Designing an antibody Fv against a bacterial HNH nuclease domain-containing protein

The site on this bacterial HNH nuclease domain-containing protein posed a problem of mixed chemistry. Aromatic rings lay among charged and polar groups, and a binder had to cover nonpolar surface without burying polar atoms unpaired. Every structure and outcome below came from computation, and none from experiment.

Target: MAFSEETIQQVWEKATPVAGNDPAVWRQDQCKAWIGRRFYGNRNSEYGWEIDHIVPVSKGGTDNLSNLRPLQWDNNASRQNDRLVCKITASGTHNTEK

Starting Fv: VH: EVQLQQSGPVLVKPGASVKISCKASGYGFSILVLHWVRQSNGKSLEWIGRINGRNGATSYKHNFKDKASLTVDKSSSTAYMELHSLTSEDSAVYYCARSHFDYWGQGTTLTVSS VL: QAVVTQESALTTSPGETVTLTCRSSTGAITESNEVNWVQEKPDHLFTGLIAGTLDGFPGVPARFSGSLIGDKAALTITGAQTEDEAIYFCALQEGDVTVFGGGTKLTVL

Structure prediction before any mutation:
Amino acid sequence: MAFSEETIQQVWEKATPVAGNDPAVWRQDQCKAWIGRRFYGNRNSEYGWEIDHIVPVSKGGTDNLSNLRPLQWDNNASRQNDRLVCKITASGTHNTEK
Amino acid sequence: EVQLQQSGPVLVKPGASVKISCKASGYGFSILVLHWVRQSNGKSLEWIGRINGRNGATSYKHNFKDKASLTVDKSSSTAYMELHSLTSEDSAVYYCARSHFDYWGQGTTLTVSS
Amino acid sequence: QAVVTQESALTTSPGETVTLTCRSSTGAITESNEVNWVQEKPDHLFTGLIAGTLDGFPGVPARFSGSLIGDKAALTITGAQTEDEAIYFCALQEGDVTVFGGGTKLTVL
């Protein structure tokens, strides 16, 4: 399901700002991977990110903002048994595999 | 630390094929698109193509479709560019660069001389 | 096929603001395009500055910024420094292909 631009922005704002970087442009996800605001939905960028349902829709999760988080796309894809498995994290100014 | 380490310089005769490698370390190879670019005398850059490290999908500039073949080996985190039917006009320094061109390999000098 | 055009050379002085531009022969560069800016220093040392038209990479000095100006993409250096003397390329993504501009040699005197 496509999210509105308003929802995408609100979810972006849940990501962690990093000192010395413009928080409108660069933040980190829950795994501390770099994500870039312009790269929403872009799996061809290491900074690409997606909206994850904390409680999956298949298990009754809703699109309420409280149930949404921003994740780097490979961190999003590596989820197992409702559990986030952090595969990607920052190394300096770039991302790396854990 | 992120590194893209390319294979060493190559000297070949016209008509040969060569394979240039680009080994990635210090980051997630499966989440990257790798570009191949060449720089000839006159300092112009030409984009040759790209390959997705995750699934091996490729895109080429039209004039390189029959010149270059891009592959990846996920187990070694290495991308390859094979160049076919070389002529002296293919003499250049060839680079791999990761998505967004933020980090580049050191370059591989290719000399095609009769 | 697209031709991407940049100024061949620009000269500035330390502390001044300079803007380099990137134009496509096929039409206006818009928010739907991706333009990357790359710096080449001596001995073929390439570094990316701007991803996705607007966004400096984490760790890139704040004086570098990307923008759209009219139908062109632009790289602005606010308060140029002597180490900014380099060749600057734009790379425009159009569909599945990327086209490089000819590069701008920036001299900082």
């Amino acid at each position: 399901m496509a999210f509105s631009e308003e929802t995408i922005q609100q979810v972006w704002e849940k990501a962690t700002p990093v000192a010395g970087n413009d928080p409108a442009v660069w933040r980190q996800d829950q795994c501390k991977a770099w994500i870039g605001r312009r790269f929403y939905g872009n799996r061809n960028s290491e900074y690409g990110w997606e909206i994850d349902h904390i409680v999956p829709v298949s298990k009754g999760g809703t699109d309420n903002l409280s149930n949404l988080r921003p994740l780097q796309w490979d961190n999003n894809a590596s989820r197992q048994n409702d559990r986030l498995v952090c595969k990607i994290t920052a190394s300096g100014t770039h991302n790396t595999e854990k | 630390e992120v590194q893209l380490q390319q294979s060493g310089p190559v000297l070949v005769k016209p008509g040969a094929s060569v394979k240039i490698s680009c080994k990635a370390s210090g980051y997630g190879f499966s989440i990257l698109v790798l570009h191949w670019v060449r720089q000839s005398n006159g300092k112009s850059l030409e984009w040759i193509g790209r390959i997705n490290g995750r699934n091996g999908a490729t895109s080429y500039k039209h004039n390189f479709k029959d010149k270059a073949s891009l592959t990846v080996d996920k187990s070694s985190s290495t991308a390859y560019m094979e160049l076919h039917s070389l002529t002296s006009e293919d003499s250049a320094v060839y680079y791999c660069a990761r998505s967004h061109f933020d980090y580049w390999g050191q370059g591989t000098t290719l000399t095609v001389s009769s | 096929q697209a031709v991407v055009t940049q100024e061949s050379a620009l000269t500035t002085s330390p502390g001044e603001t300079v803007t380099l531009t990137c134009r496509s022969s096929t039409g206006a560069i818009t928010e739907s395009n991706e333009v990357n800016w790359v710096q080449e220093k001596p001995d073929h040392l390439f570094t990316g500055l701007i991803a996705g038209t607007l966004d400096g990479f984490p760790g890139v000095p704040a004086r570098f910024s990307g923008s759209l100006i009219g139908d062109k993409a632009a790289l602005t250096i606010t308060g140029a420094q002597t180490e900014d003397e380099a060749i600057y390329f734009c790379a425009l993504q159009e569909g599945d292909v990327t086209v490089f501009g000819g590069g701008t040699k920036l001299t900082v005197l």

Numbering is sequential along each chain. Binder residues are marked heavy or light, and all others belong to the target. Each step was compared with the baseline, the best design up to that point. The first baseline had no reliably modelled binding position.

Step 1. Heavy V33I + heavy D102R + light P58M was predicted to favor binding greatly, and became the baseline. The Fv now took up a defined position. Heavy I33 in CDR-H1 rested against N44, heavy R102 in CDR-H3 hydrogen-bonded to Y47 and T93, and light M58 in CDR-L2 lay against W26, W34, Y47 and T93. A flexible methionine plausibly suited that aromatic cluster, although no mutation could be credited alone.

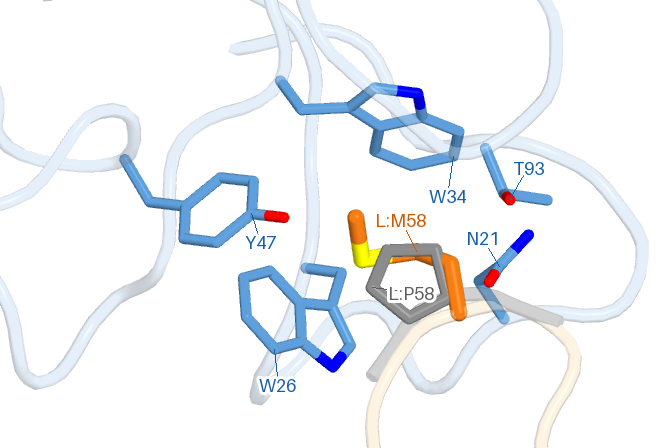
Light P58M near target W26, W34, Y47 and T93, with the old side chain gray, the new one orange and target residues blue. Only one of the repeated predictions is pictured each time, with dashes for its possible hydrogen bonds; only those that persist from model to model count as bonds in the text.

Step 2. The predicted consequence of light G56W + light M58R was greatly weakened binding, and the baseline stood. Light G56 had made a backbone hydrogen bond to W26, but the variant could not be placed reliably at all. Either the bulky indole or a charge among the aromatic rings may have been responsible.

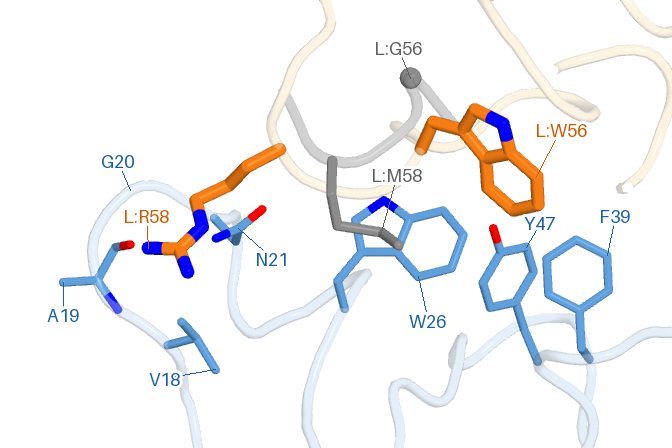
Light M58R + light G56W laid onto the earlier pose, near target N21, W26, F39 and Y47.

Step 3. In the heavy S99T + heavy R102Y variant, predicted recognition was far poorer, and the pair was discarded. Heavy T99 kept serine's hydrogen bond to E46 and added packing against E46 and Y47. Heavy Y102, however, only grazed T93, and light F57 left W26. Loss of the arginine's hydrogen bonds seemed the likelier cause.

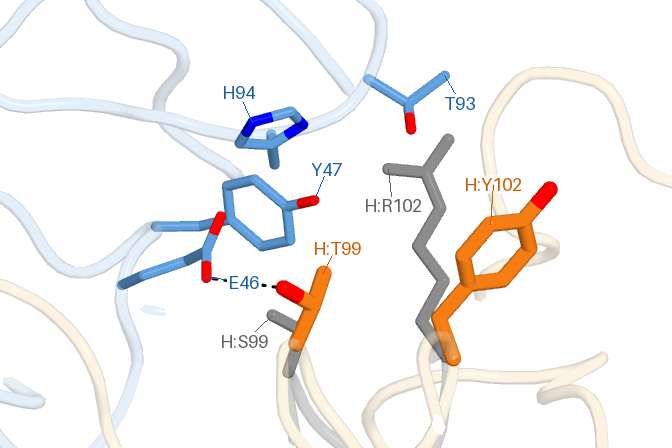
Heavy S99T + heavy R102Y beside target E46, Y47, T93 and H94.

Step 4. Heavy Y27D + light G56Y was predicted to disfavor binding, and was not retained. Heavy Y27 had brushed T96 and E97, whereas aspartate made no lasting contact, perhaps repelled by E97. Light Y56 kept the backbone bond to W26. The Fv also shifted, bringing heavy S30, L32 and I33 into new contacts, which complicated interpretation.

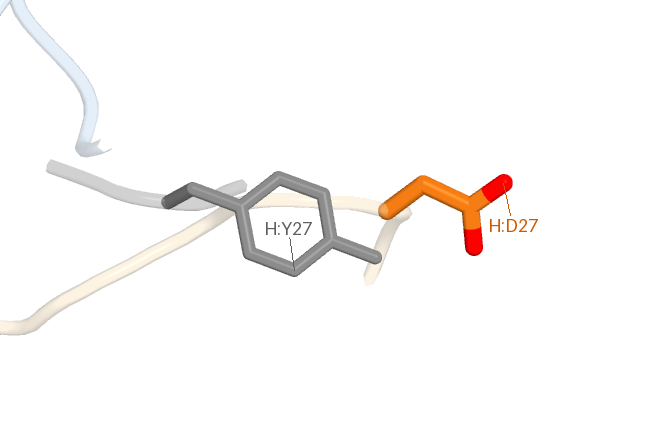
Heavy Y27D, with the old binder laid onto the new pose and no target residue near enough to draw.

Step 5. The computed consequence of heavy Y27K + heavy G28L was strengthened binding, and this became the baseline. Both CDR-H1 positions had only skimmed the target. Heavy K27 now lay against E97, heavy L28 reached I88, N95 and T96, and light F57 gained contact with Y47. Complementary charge and added nonpolar surface could each have helped.

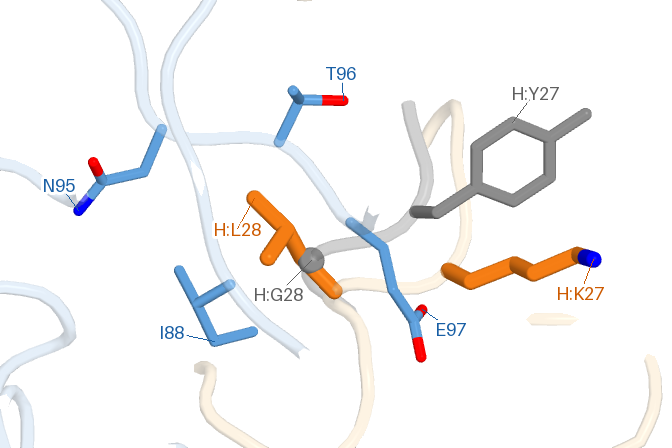
Heavy G28L + heavy Y27K beside target I88, N95, T96 and E97.

Step 6. With heavy I33V + heavy Y103F + light F57M, modelled recognition fell far below the baseline, which stood. Heavy V33 still met N44, but heavy F103 lacked the hydroxyl that had bonded to H94. Light M57 scarcely reached W26 and Y47, which phenylalanine had covered. Heavy R102 also lost its bonds to Y47 and the T93 backbone, and a new bond from heavy S30 to D74 evidently did not compensate.

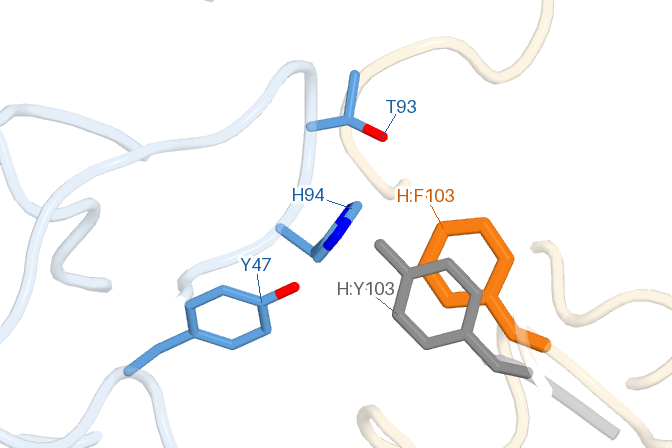
Heavy Y103F near target Y47, T93 and H94.

Step 7. Heavy S99T + light G56A was predicted to favor binding, and was adopted as the baseline. Threonine again kept the E46 hydrogen bond while its extra methyl group allowed packing against E46 and Y47. Light A56 preserved the backbone bond to W26 and may have stiffened the loop. The result strengthened the suspicion that heavy R102Y had caused the decline in step 3.

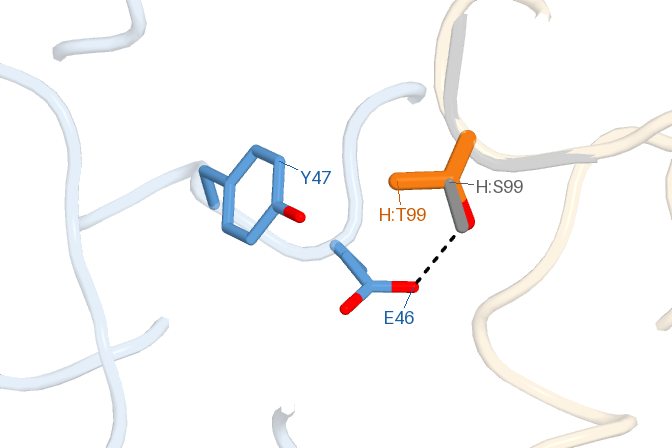
Heavy S99T beside target E46 and Y47.

Step 8. The expected consequence of heavy R54H + light D55T was weakened binding, so neither was kept. In CDR-H2, the shorter histidine lost arginine's contact with W73. Light T55 touched W26 and F39 but gave up V25 and the salt bridge to R38. Heavy H100 also left Y47, and light F57 left W26.

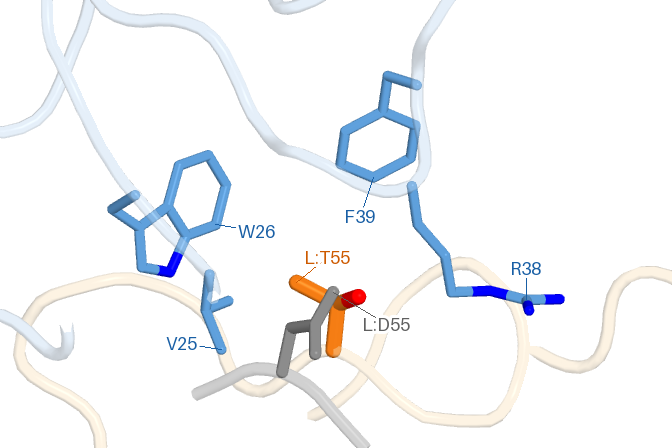
Light D55T near target V25, W26, R38 and F39.

Step 9. In the heavy R54H + light A56I variant, predicted recognition was poorer, and the baseline remained. Light I56 kept the backbone bond to W26 without adding contacts, while heavy H54 again lost W73. This repeated loss suggested that arginine's reach to the indole mattered, although heavy R54H was never tested alone.

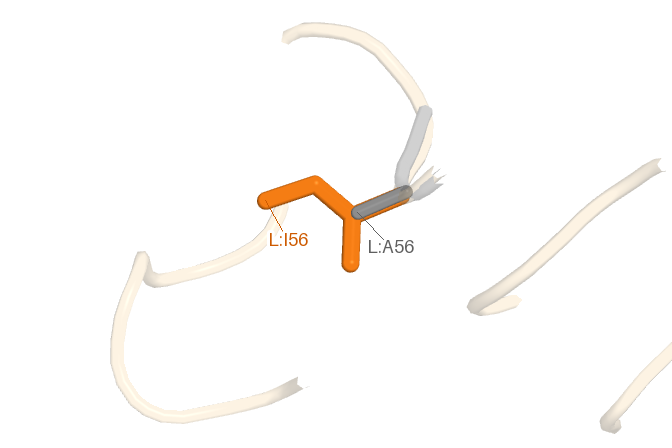
Light A56I, with no target residue near enough to draw.

Step 10. Heavy I31N + heavy N52E + heavy T99L was computed to disfavor binding greatly, and was dropped. Heavy N31 hydrogen-bonded to Q72 and D74 but abandoned isoleucine's contacts with E46 and I88. Heavy position 52 remained marginal to N44. Heavy L99 kept its packing but could not hydrogen-bond to E46, and heavy H100 and R102 lost their interactions with Y47. The new polar bonds apparently did not offset these losses.

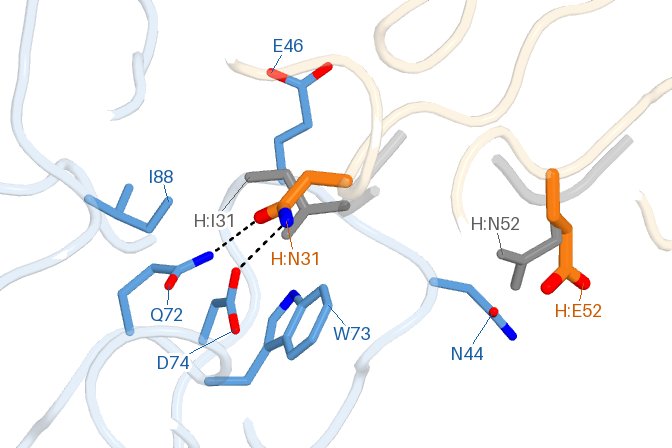
Heavy I31N + heavy N52E near target N44, E46, Q72, W73, D74 and I88.

Step 11. The predicted consequence of light E31D + light F57L was much weaker binding, leaving the baseline unchanged. Either acid at light position 31, in CDR-L1, only brushed R38. Leucine at light 57, like methionine earlier, scarcely met W26 and Y47, suggesting that a flat ring fitted best between them. Several heavy-chain contacts also rearranged.

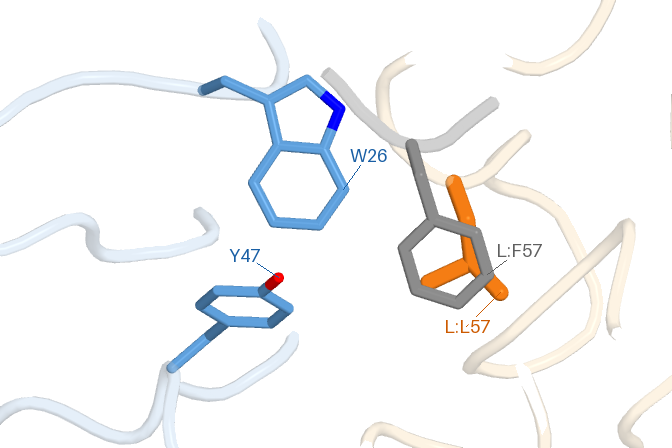
Light F57L beside target W26 and Y47.

Step 12. In the heavy L28G + light M58P variant, computed recognition was far poorer, and both reversions were rejected. Glycine surrendered the packing against I88 and T96. Proline retained W26, W34 and T93, even adding a backbone bond to T93, but did not reach Y47. Heavy R102 lost its Y47 bond and heavy Y103 left H94, so the shorter side chains may have loosened their neighbors too.

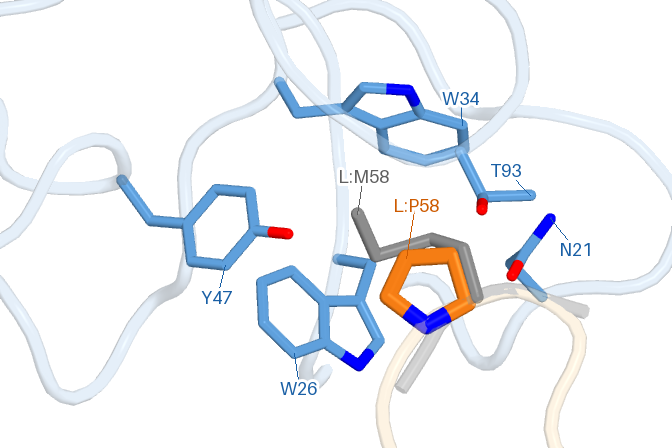
Light M58P near target W26, W34, Y47 and T93.

Step 13. Heavy I31P + light D55Y was predicted to disfavor binding strongly, and the baseline held. Proline lost isoleucine's hold on E46, W73, D74 and I88, and nearby heavy L28 left I88 and T96. Light Y55 still lay against V25, W26 and R38 but, being uncharged, formed no salt bridge. Either change could have been costly.

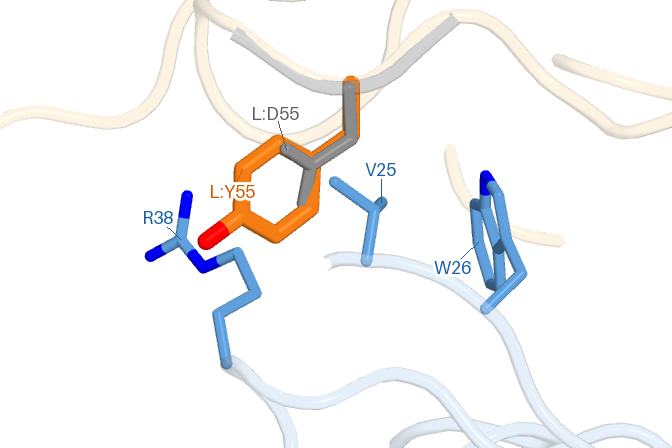
Light D55Y beside target V25, W26 and R38.

Step 14. The modelled consequence of heavy K27T + heavy I31L + light D55E was greatly weakened binding, and none was carried forward. Heavy T27 touched E97 without the backbone hydrogen bond seen with lysine, and heavy L31 lost E46. Light E55 retained its charge yet lost both W26 and the R38 salt bridge, implying that side-chain length mattered as well.

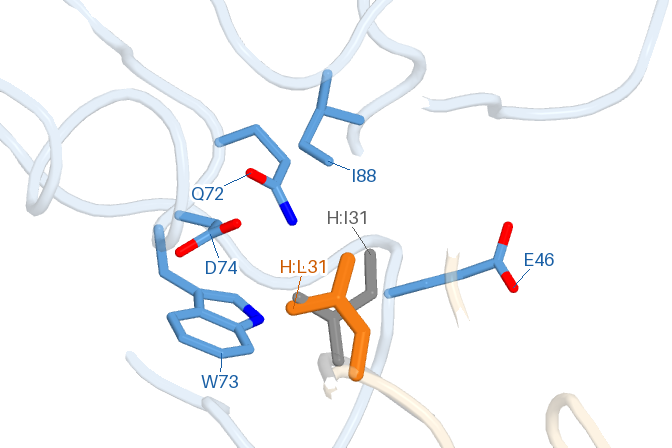
Heavy I31L near target E46, W73, D74 and I88.

Step 15. With heavy R54L + heavy Y103R, predicted recognition was far poorer than in the baseline, which was kept. Leucine maintained contact with W73, but heavy R103 hardly reached H94, where tyrosine had supplied both packing and a hydrogen bond. Heavy T99 also lost E46, suggesting a wider disturbance of CDR-H3.

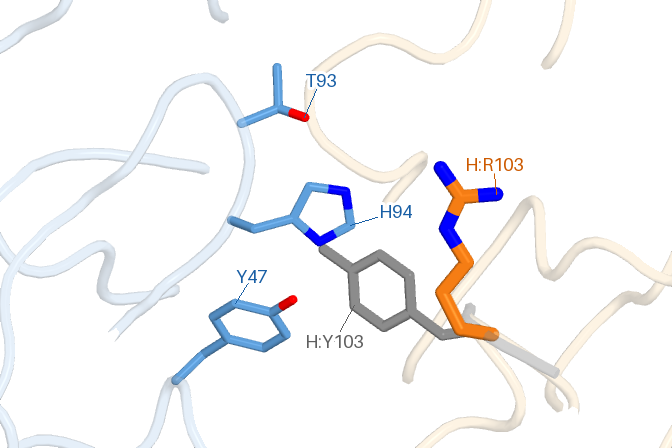
Heavy Y103R near target Y47, T93 and H94.

Step 16. Heavy I31L + heavy N52K + light M58F was expected to disfavor binding greatly, and was set aside. Heavy L31 again missed E46, while heavy K52 gained a hydrogen bond to N44. Light F58 touched the same residues as methionine, but heavy H100 and R102 lost their interactions with Y47. The rigid ring may have crowded that shared region.

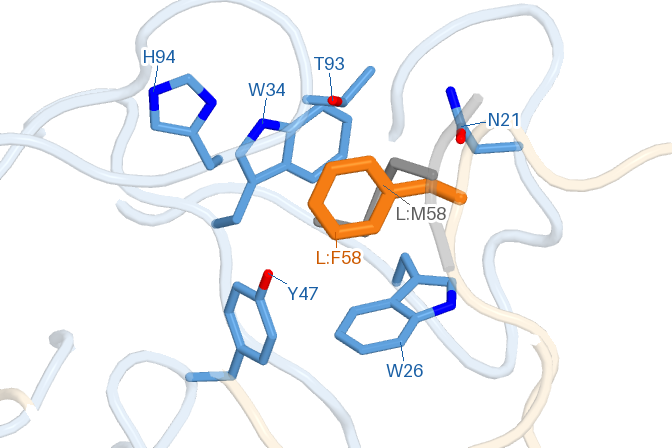
Light M58F near target W26, W34, Y47, T93 and H94.

Step 17. The predicted consequence of heavy H100Q + light L54Q was much weaker binding, and the baseline stood. Heavy Q100 preserved the F39 contact and S45 hydrogen bond but lost Y47, perhaps for lack of a ring. Light Q54 met R38 more fully than leucine had, yet light D55 left W26 and heavy Y103 lost its bond to H94.

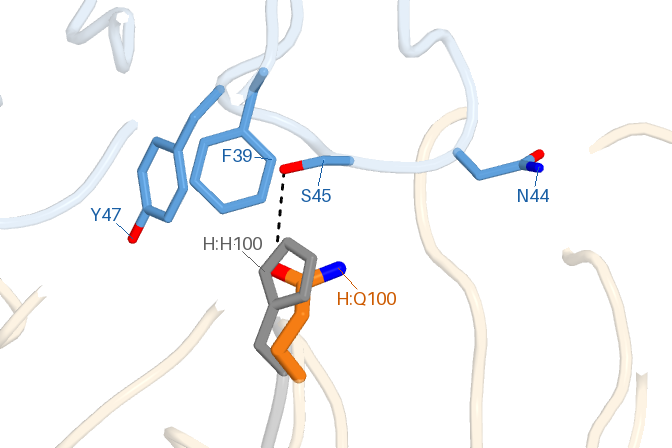
Heavy H100Q near target F39, N44, S45 and Y47.

The best design overall was that of step 7, predicted to bind far better than the start and with a confidently modelled interface. It carried heavy Y27K + G28L + V33I + S99T + D102R and light G56A + P58M.

Final Fv: VH: EVQLQQSGPVLVKPGASVKISCKASGKLFSILILHWVRQSNGKSLEWIGRINGRNGATSYKHNFKDKASLTVDKSSSTAYMELHSLTSEDSAVYYCARTHFRYWGQGTTLTVSS VL: QAVVTQESALTTSPGETVTLTCRSSTGAITESNEVNWVQEKPDHLFTGLIAGTLDAFMGVPARFSGSLIGDKAALTITGAQTEDEAIYFCALQEGDVTVFGGGTKLTVL

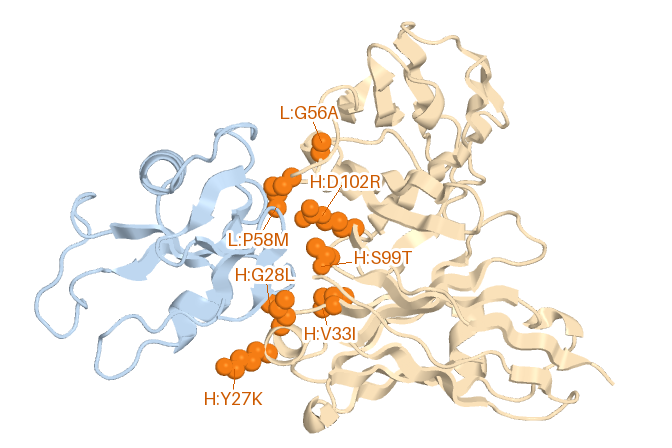
The final complex, with the target pale blue, the binder pale orange and side chains differing from the start as orange spheres.

The predictions favored a binder that covered the target's aromatic cluster and paired the polar groups around it. In CDR-L2, this meant a ring at light F57 against W26 and Y47, a flexible nonpolar chain at light M58, a small residue at light 56, and the short acid light D55 opposite R38. In CDR-H3, heavy R98 formed a salt bridge with E46, while heavy T99, H100, R102 and Y103 supplied hydrogen bonds to E46, S45, Y47, T93 and H94. Branched nonpolar side chains at heavy L28, I31 and I33 covered I88, W73 and N44, flanked by heavy K27 at E97 and heavy R54 at W73.

The predictions disfavored variants with bulk at light 56, no ring at light 57, an acid at heavy 27, or CDR-H3 hydrogen bonds removed. Even conservative exchanges, such as heavy I31L and light D55E, lost contacts. Because mutations always came in groups, these preferences remained inferences about individual positions.